The target is 3-hydroxyanthranilate 3,4-dioxygenase from Coccidioides immitis.

Target sequence: MLAPALNLPKWLEENSHLLQPPINNYCVYHPSAPATQGYTVMVVGGPNVRTDYHINPTPEFFYQHRGSMLLRTVDQSTSPPTFQDIPIHEGSLFLLPANTPHCPVRFADTVGVVLEVPRPENATDCMRWYCKGCGEIVWEKKFHCTDLGTQVKEVVEEFAADDEKRKCKACGSVRSVRYEDGEVVQPPRAPE

Starting minibinder: MSKEFLIKLLFQFKLQLKLIYEQMEENGAAGNEDFQKDYKDLMKKNKKLLDRVQAADAGDKKMLAKLEKDIKVFMKEFEEWYEKFKPYLQ

Predicted starting complex, target first:
């Protein structure tokens, strides 16, 4: 099927209210629809200040249509791991390589687009939390992704409900489900 | 599939219906009576399915599985409609 092109500004005129909490995103090309061939394209709003990192065995593509986001990433090849924040400014494109732990921090009144490719049949995703005090892994859960939104929500709820899961075994700090004051300071400013 | 997943899927098909309608208007073909009737029927079916999914309990796996089957029937009807009017979308 060769569906007509989607005009994002026109879609936003009618639907931008759906990019606010609690919904925050819409799948404009849904992976179960035959024409998408397993691709996912989401229009994503904010705010989003959850602390979970995601490891996707496939790459993810980011575009910021309005405003900036902050993509937190971890380089696991170092000890301790190196945390790196990647600003993605309005109008910018970014391709996240497969298997890179990442946490998208999104702000109010912003609009992004995220593209995900079909996962290989035996692919495993991971949700992971890092200690704010020492950077060690607090807890993680692996799963075969068949319904990303639901599975992510279930893993976050499991983490939130269990004080022992949230306690860092190395230093005793408690990882909150949401970033606390001072952990995420401001939307990154676009270069002038 | 989850309740949220089914809602997103139905919204995607609603969007596709609207995009096809707009292209038919741009091409001067939206006045076709069969097109108008079929569009209205599919929009109604989409809305009824969405209302049923929204009313379903998120934990009711049996109901959500039934809704998924009904949505797949709708998806097939949508594909047949697209093929019927594809010649006018060029």
């Amino acid at each position: 099927m060769l569906a007509p092109a989607l005009n994002l500004p026109k879609w936003l005129e009618e639907n931008s209210h759906l990019l606010q909490p609690p919904i925050n995103n819409y799948c404009v090309y849904h992976p179960s629809a035959p024409a998408t061939q397993g691709y996912t394209v989401m229009v994503v709003g904010g705010p989003n200040v959850r602390t979970d990192y995601h490891i996707n065995p496939t790459p993810e593509f980011f575009y910021q249509h309005r405003g900036s986001m902050l993509l937190r990433t971890v380089d696991q090849s170092t000890s301790p791991p190196t945390f790196q924040d990647i600003p993605i400014h309005e109008g910018s494109l970014f391709l996240l390589p497969a298997n890179t732990p990442h946490c998208p921090v999104r702000f109010a009144d912003t609009v992004g687009v995220v593209l995900e490719v079909p996962r290989p049949e035996n692919a495993t995703d991971c949700m992971r939390w890092y200690c704010k005090g020492c950077g060690e892994i607090v807890w993680e859960k692996k799963f075969h992704c068949t319904d990303l939104g639901t599975q992510v929500k279930e893993v976050v709820e499991e983490f939130a409900a269990d004080d022992e899961k949230r306690k860092c075994k190395a230093c005793g700090s408690v990882r909150s489900v949401r970033y606390e004051d001072g952990e995420v300071v401001q939307p990154p400013r676009a270069p002038e | 599939m989850s309740k949220e997943f089914l809602i997103k899927l139905l919204f995607q098909f609603k969007l596709q219906l609207k995009l096809i309608y707009e292209q038919m208007e741009e091409n001067g073909a939206a006045g076709n009576e069969d097109f108008q009737k079929d569009y209205k029927d599919l929009m109604k079916k989409n809305k009824k399915l969405l209302d049923r999914v929204q009313a379903a309990d998120a934990g009711d796996k049996k109901m959500l599985a039934k809704l998924e089957k009904d949505i797949k029937v709708f998806m097939k009807e949508f594909e047949e409609w697209y093929e019927k009017f594809k010649p006018y979308l060029q």

Every structure and binding verdict here comes from computation rather than experiment.

Problem 1. Binder substitutions S2N and Q23I: keep or toss?

Solution. Toss; predicted binding worsens. Binder S2 hydrogen-bonds to target D147 and T150, while binder Q23 rests against target P4. The variant cannot be placed reliably on the target, and neither substitution can be blamed alone.

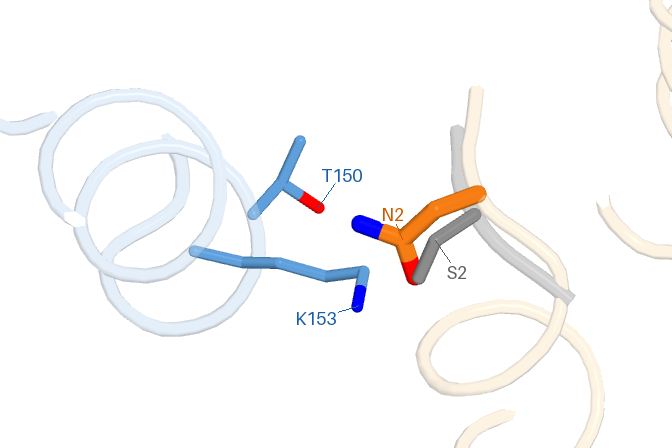
S2N near target T150 and K153, with the old binder overlaid on the new pose (old side chain gray, new orange, target blue). Dashes in these pictures mark polar contacts in a single prediction; the description keeps to bonds found in a majority of the models.

Problem 2. Predict the consequence of Y82I for target engagement.

Solution. Probably weaker engagement. Y82, in the binder's third helix, lies against target M1 and L2 and hydrogen-bonds to the latter's backbone. Isoleucine lacks the reach and the hydroxyl, a plausible cause, although the variant's pose is uncertain.

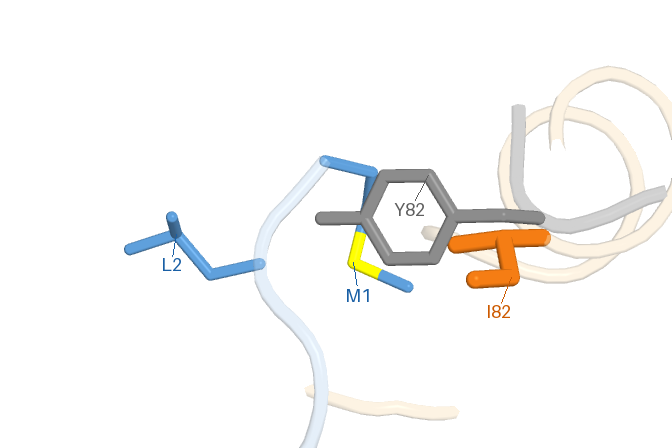
Y82I beside target M1 and L2.

Problem 3. True or false: compared with the working design, E79Y changes binding very little.

Solution. False; predicted binding deteriorates. Binder E79, also in the third helix, only grazes target P34. A bulky ring may fit poorly there, but no dependable pose is available to confirm this.

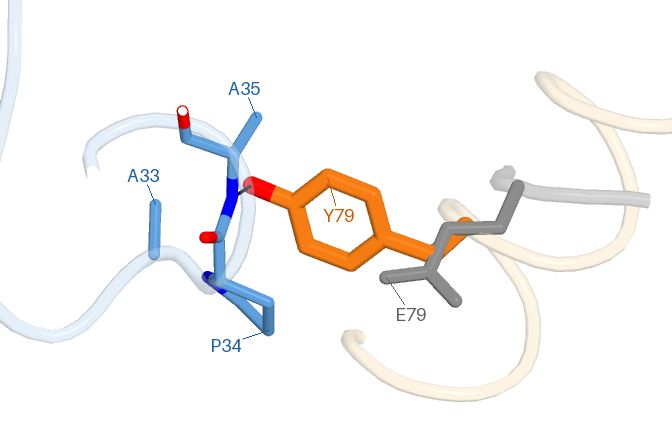
E79Y near target A33, P34 and A35.

Problem 4. Is the F5H variant a stronger binder?

Solution. No, it is predicted to bind about as well, so F5 stays. In the binder's first helix, F5 lies against target H30, S32 and D147. Histidine adds hydrogen bonds to all three, but binder L9 and F13 lose contact with target S32 and A33, respectively, perhaps cancelling the gain.

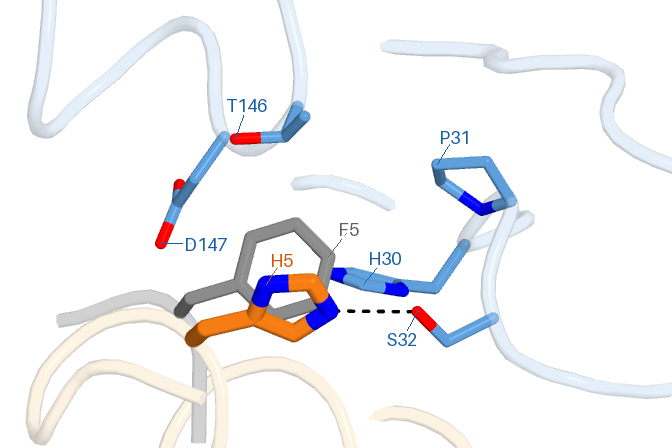
F5H among target H30, S32 and D147.

Problem 5. F5N with F13Y: keep or toss?

Solution. Keep; predicted binding improves greatly, and both enter the working design. Binder N5 replaces aromatic packing with hydrogen bonds to target H30 and D147, which may suit this polar patch. Along the same helix, Y13 touches target A33 as phenylalanine does, and binder Q12 loses its hydrogen bond to the target H30 backbone. The trial cannot divide the credit between the substitutions.

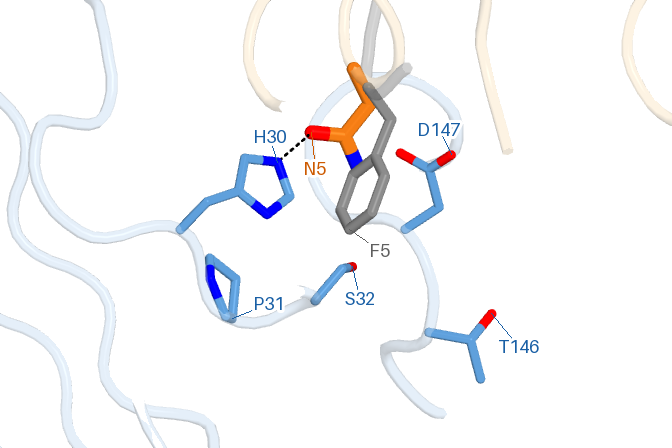
F5N among target H30, S32 and D147.

Problem 6. Predict how F11G affects target engagement.

Solution. Probably no change, so F11 stays. This first-helix ring contacts target L18 and Y26, whereas glycine offers only a backbone hydrogen bond to Y26. With neighboring contacts also rearranging, the ring appears dispensable.

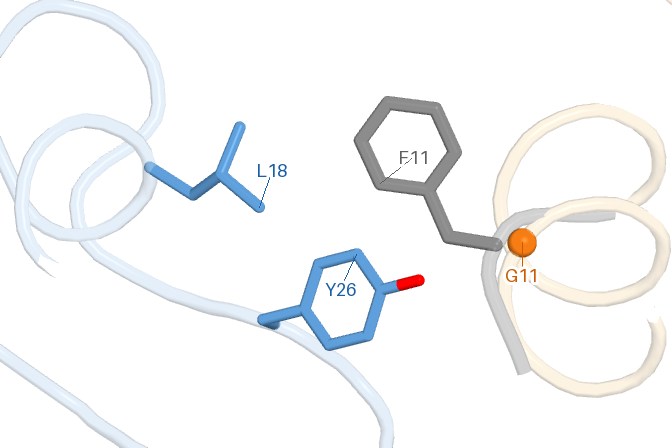
F11G beside target L18 and Y26.

Problem 7. True or false: S2K makes little difference to binding.

Solution. False; predicted binding deteriorates sharply. In the binder's opening loop, lysine loses serine's hydrogen bonds to target D147 and T150 and finds no lasting partner. Binder L9 and Y13 also lose contacts, and binder E4 approaches the like-charged target D147. The small serine may hold this end in register.

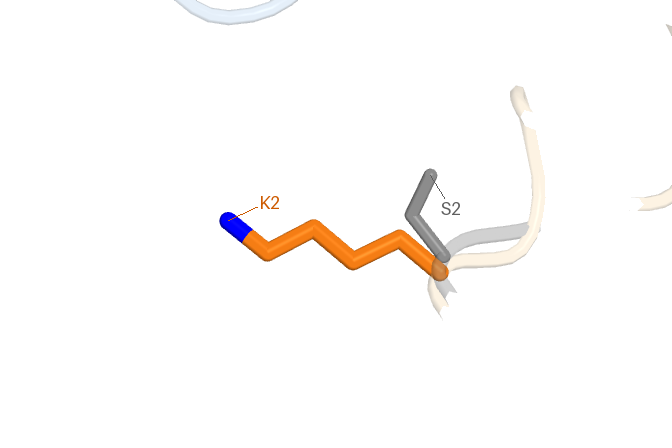
S2K, with the old binder overlaid on the new pose and no target residue close enough to draw.

Problem 8. Is the F11M variant a stronger binder?

Solution. Yes, it is predicted to be stronger, and M11 joins the working design. Methionine gives up target L18 but stays against target Y26 and adds a backbone hydrogen bond to it. Glycine makes that bond without a gain, so combining it with side-chain packing may be what helps.

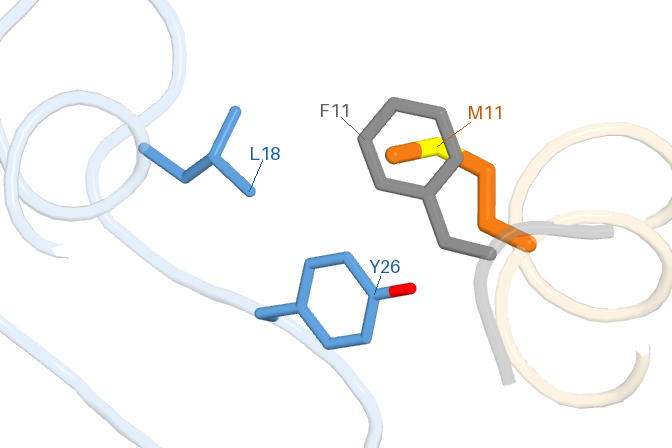
F11M beside target L18 and Y26.

Problem 9. N5S with F78L: keep or toss?

Solution. Toss; modelled binding worsens. Binder S5 hydrogen-bonds to target D147 but lacks asparagine's bond to target H30. In the third helix, binder L78 still touches target M1, as F78 does. Shorter reach at either position could be responsible.

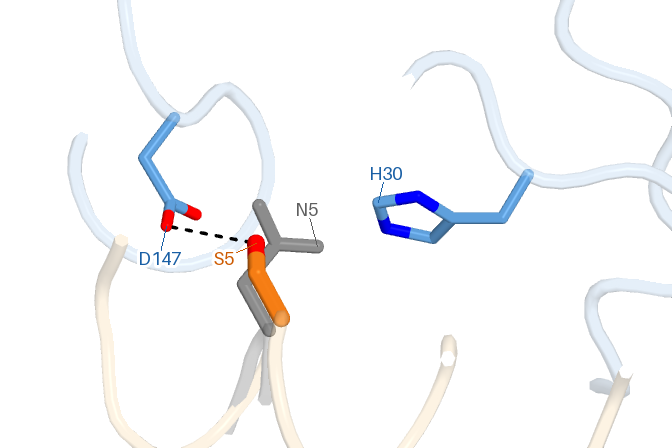
N5S near target H30 and D147.

Problem 10. Predict the consequence of I20W for target engagement.

Solution. Probably weaker engagement. I20, in the binder's first helix, touches target P4, while tryptophan spreads across target L2, A3 and P4. Other contacts shift, with binder Q16 replacing Q23 against target P4. The large ring may disturb the fit despite covering more surface.

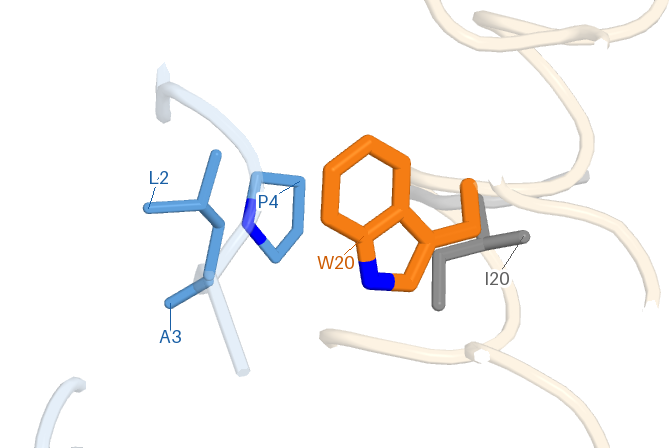
I20W alongside target L2, A3 and P4.

Problem 11. True or false: L9Q leaves binding much as it is in the working design.

Solution. False; binding is predicted to be far weaker. Binder L9, in the first helix, nestles against target H30, S32 and A33. The glutamine variant has no trustworthy pose, but partly burying an amide in place of a nonpolar side chain could be costly.

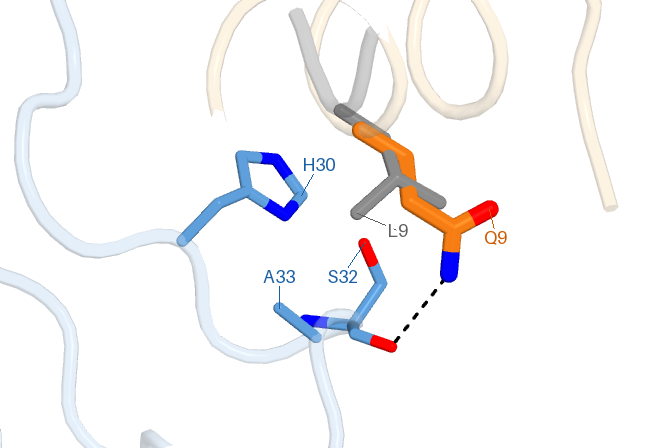
L9Q near target H30, S32 and A33.

Problem 12. Is the variant with S2E and E4V a stronger binder?

Solution. No, it is predicted to be much weaker. Binder E2 retains the backbone hydrogen bond to target D147, but loses serine's side-chain bonds and sits near the negative target E154. Binder V4 merely brushes target T150 and cannot make glutamate's salt bridge to target K153. Either substitution, or both, could hurt.

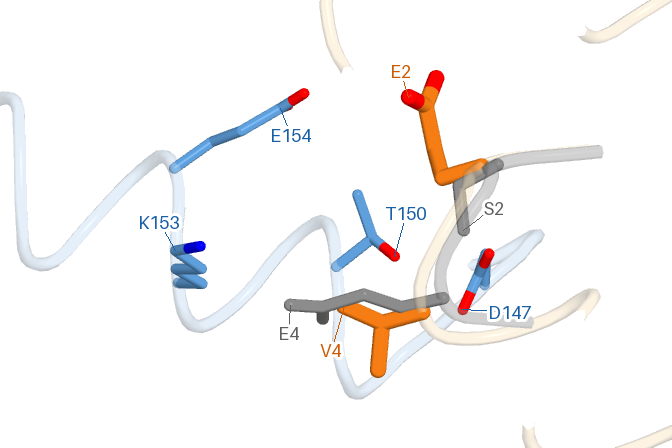
S2E and E4V with target D147, T150, K153 and E154.

Problem 13. Q12Y: keep or toss, binding-wise?

Solution. Keep; computed binding improves, and Y12 enters the working design. Glutamine at this first-helix position contacts target V28, Y29 and H30. Tyrosine keeps these and reaches target A33 and T36. Its broad ring seems to fill the site better, even though binder L9 loses target A33 and binder M75 loses target P34.

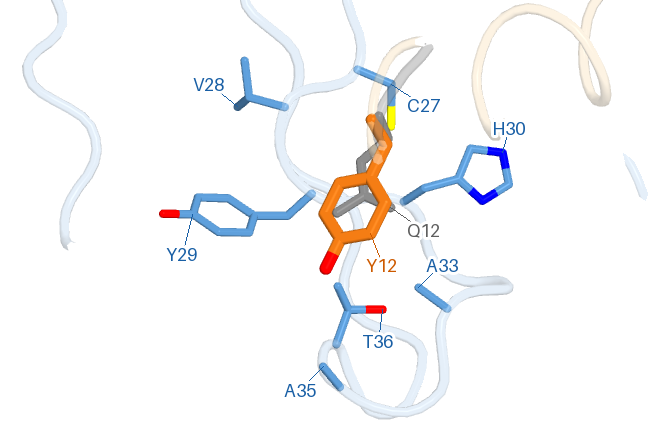
Q12Y among target V28, Y29, H30, A33 and T36.

Problem 14. Predict how S2E with L15M affects target engagement.

Solution. Probably weaker engagement. Binder E2 touches target D147 and T150 without serine's hydrogen bonds. In the first helix, binder M15 keeps leucine's contacts with target L6 and V28 and adds target W11. The lost bonds are the likelier cause, though L15M is untested alone.

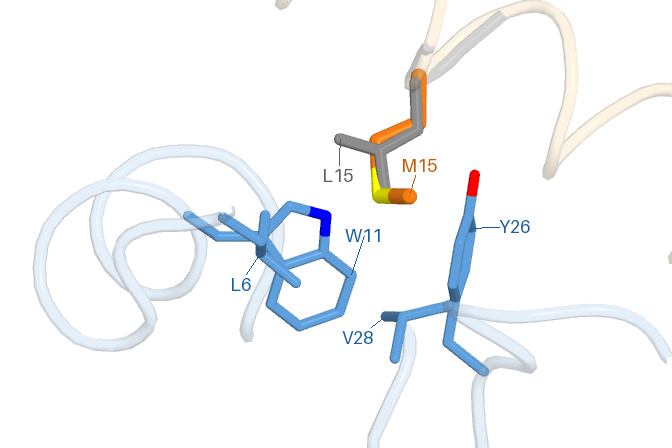
L15M among target L6, W11, Y26 and V28.

Problem 15. True or false: M11K changes binding very little.

Solution. True, as modelled, so M11 stays. Lysine preserves both the packing and the backbone hydrogen bond with target Y26, its long hydrocarbon stem presumably standing in for methionine.

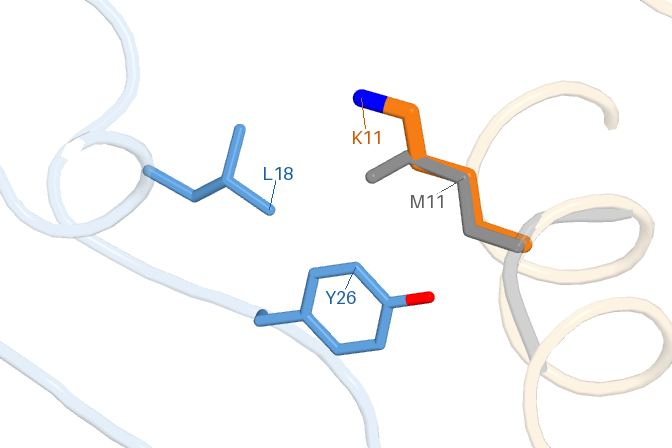
M11K beside target L18 and Y26.

Problem 16. Does M11K with E26D make a stronger binder?

Solution. No, it is expected to bind about as well, and the working design stands. Binder K11 again preserves the contacts with target Y26. At binder position 26, farther along the first helix, neither acid has a consistent target partner.

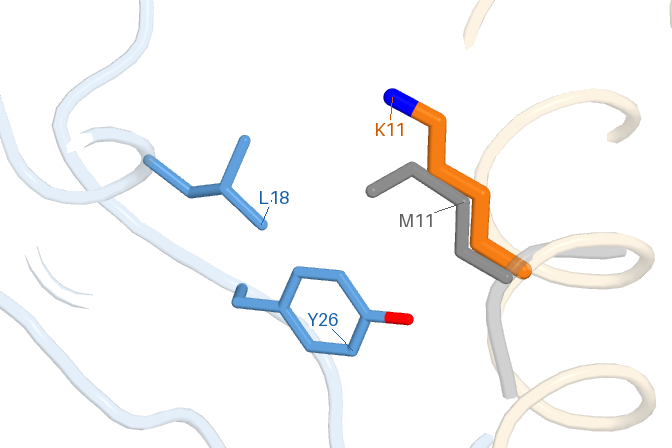
M11K in the double variant, beside target L18 and Y26.

Problem 17. N5D with M11P: keep or toss?

Solution. Toss; predicted binding worsens. Binder D5 hydrogen-bonds to target H30 and S32 but, unlike asparagine, puts a negative charge beside target D147. Binder P11 keeps the contacts with target Y26, yet proline tends to strain helices. Repulsion, strain or both may explain the result.

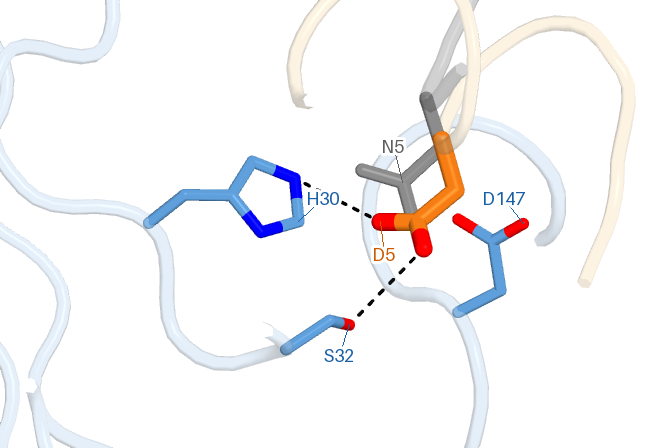
N5D among target H30, S32 and D147.

Problem 18. Predict the consequence of S2R with Y82V for target engagement.

Solution. Probably weaker engagement. Binder R2 trades serine's hydrogen bonds for a salt bridge to target E154. Binder V82 still touches target M1 but loses tyrosine's packing and hydrogen bond with target L2. The new bridge apparently cannot offset the combined losses.

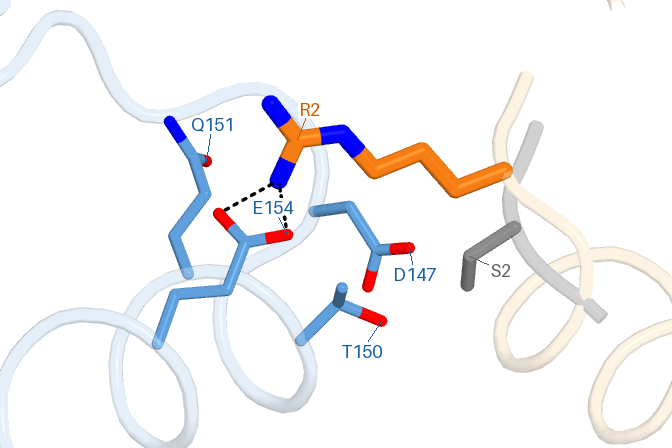
S2R near target D147, T150, Q151 and E154.

The best design overall comes from trial 13. It carries F5N, F11M, Q12Y and F13Y and is predicted to bind far better than the start.

Final sequence: MSKENLIKLLMYYKLQLKLIYEQMEENGAAGNEDFQKDYKDLMKKNKKLLDRVQAADAGDKKMLAKLEKDIKVFMKEFEEWYEKFKPYLQ

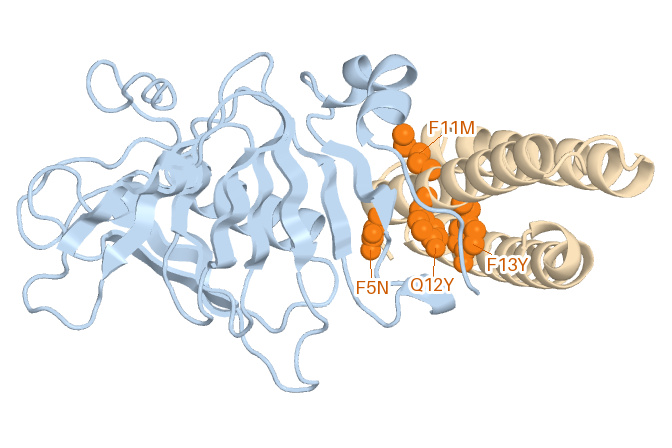
The final complex, with the target pale blue, the binder pale orange and side chains that differ from the start as orange spheres.

The predictions favor small, neutral hydrogen-bonding residues near the binder's N-terminus: serine at 2 for target D147 and T150, and asparagine at 5 for target H30, although the latter's gain is seen only together with F13Y. Along the first helix, they favor leucine at 9 against target H30 and S32, a flexible methionine or lysine at 11 against target Y26, and tyrosine at 12 reaching from target V28 to T36.

Farther on, the best design retains nonpolar L15, L19 and I20 over the patch formed by target P4, L6 and V28, plus a salt bridge from binder E22 to target K10. Binder F78 and Y82 cover the target's N-terminus, with the tyrosine hydrogen-bonding to its backbone.

The predictions disfavor lysine at binder position 2, glutamine at 9, tryptophan at 20, tyrosine at 79 and isoleucine at 82. Paired substitutions also cast doubt on other replacements for S2, on acids placed near target D147 or E154, and on proline within the first helix.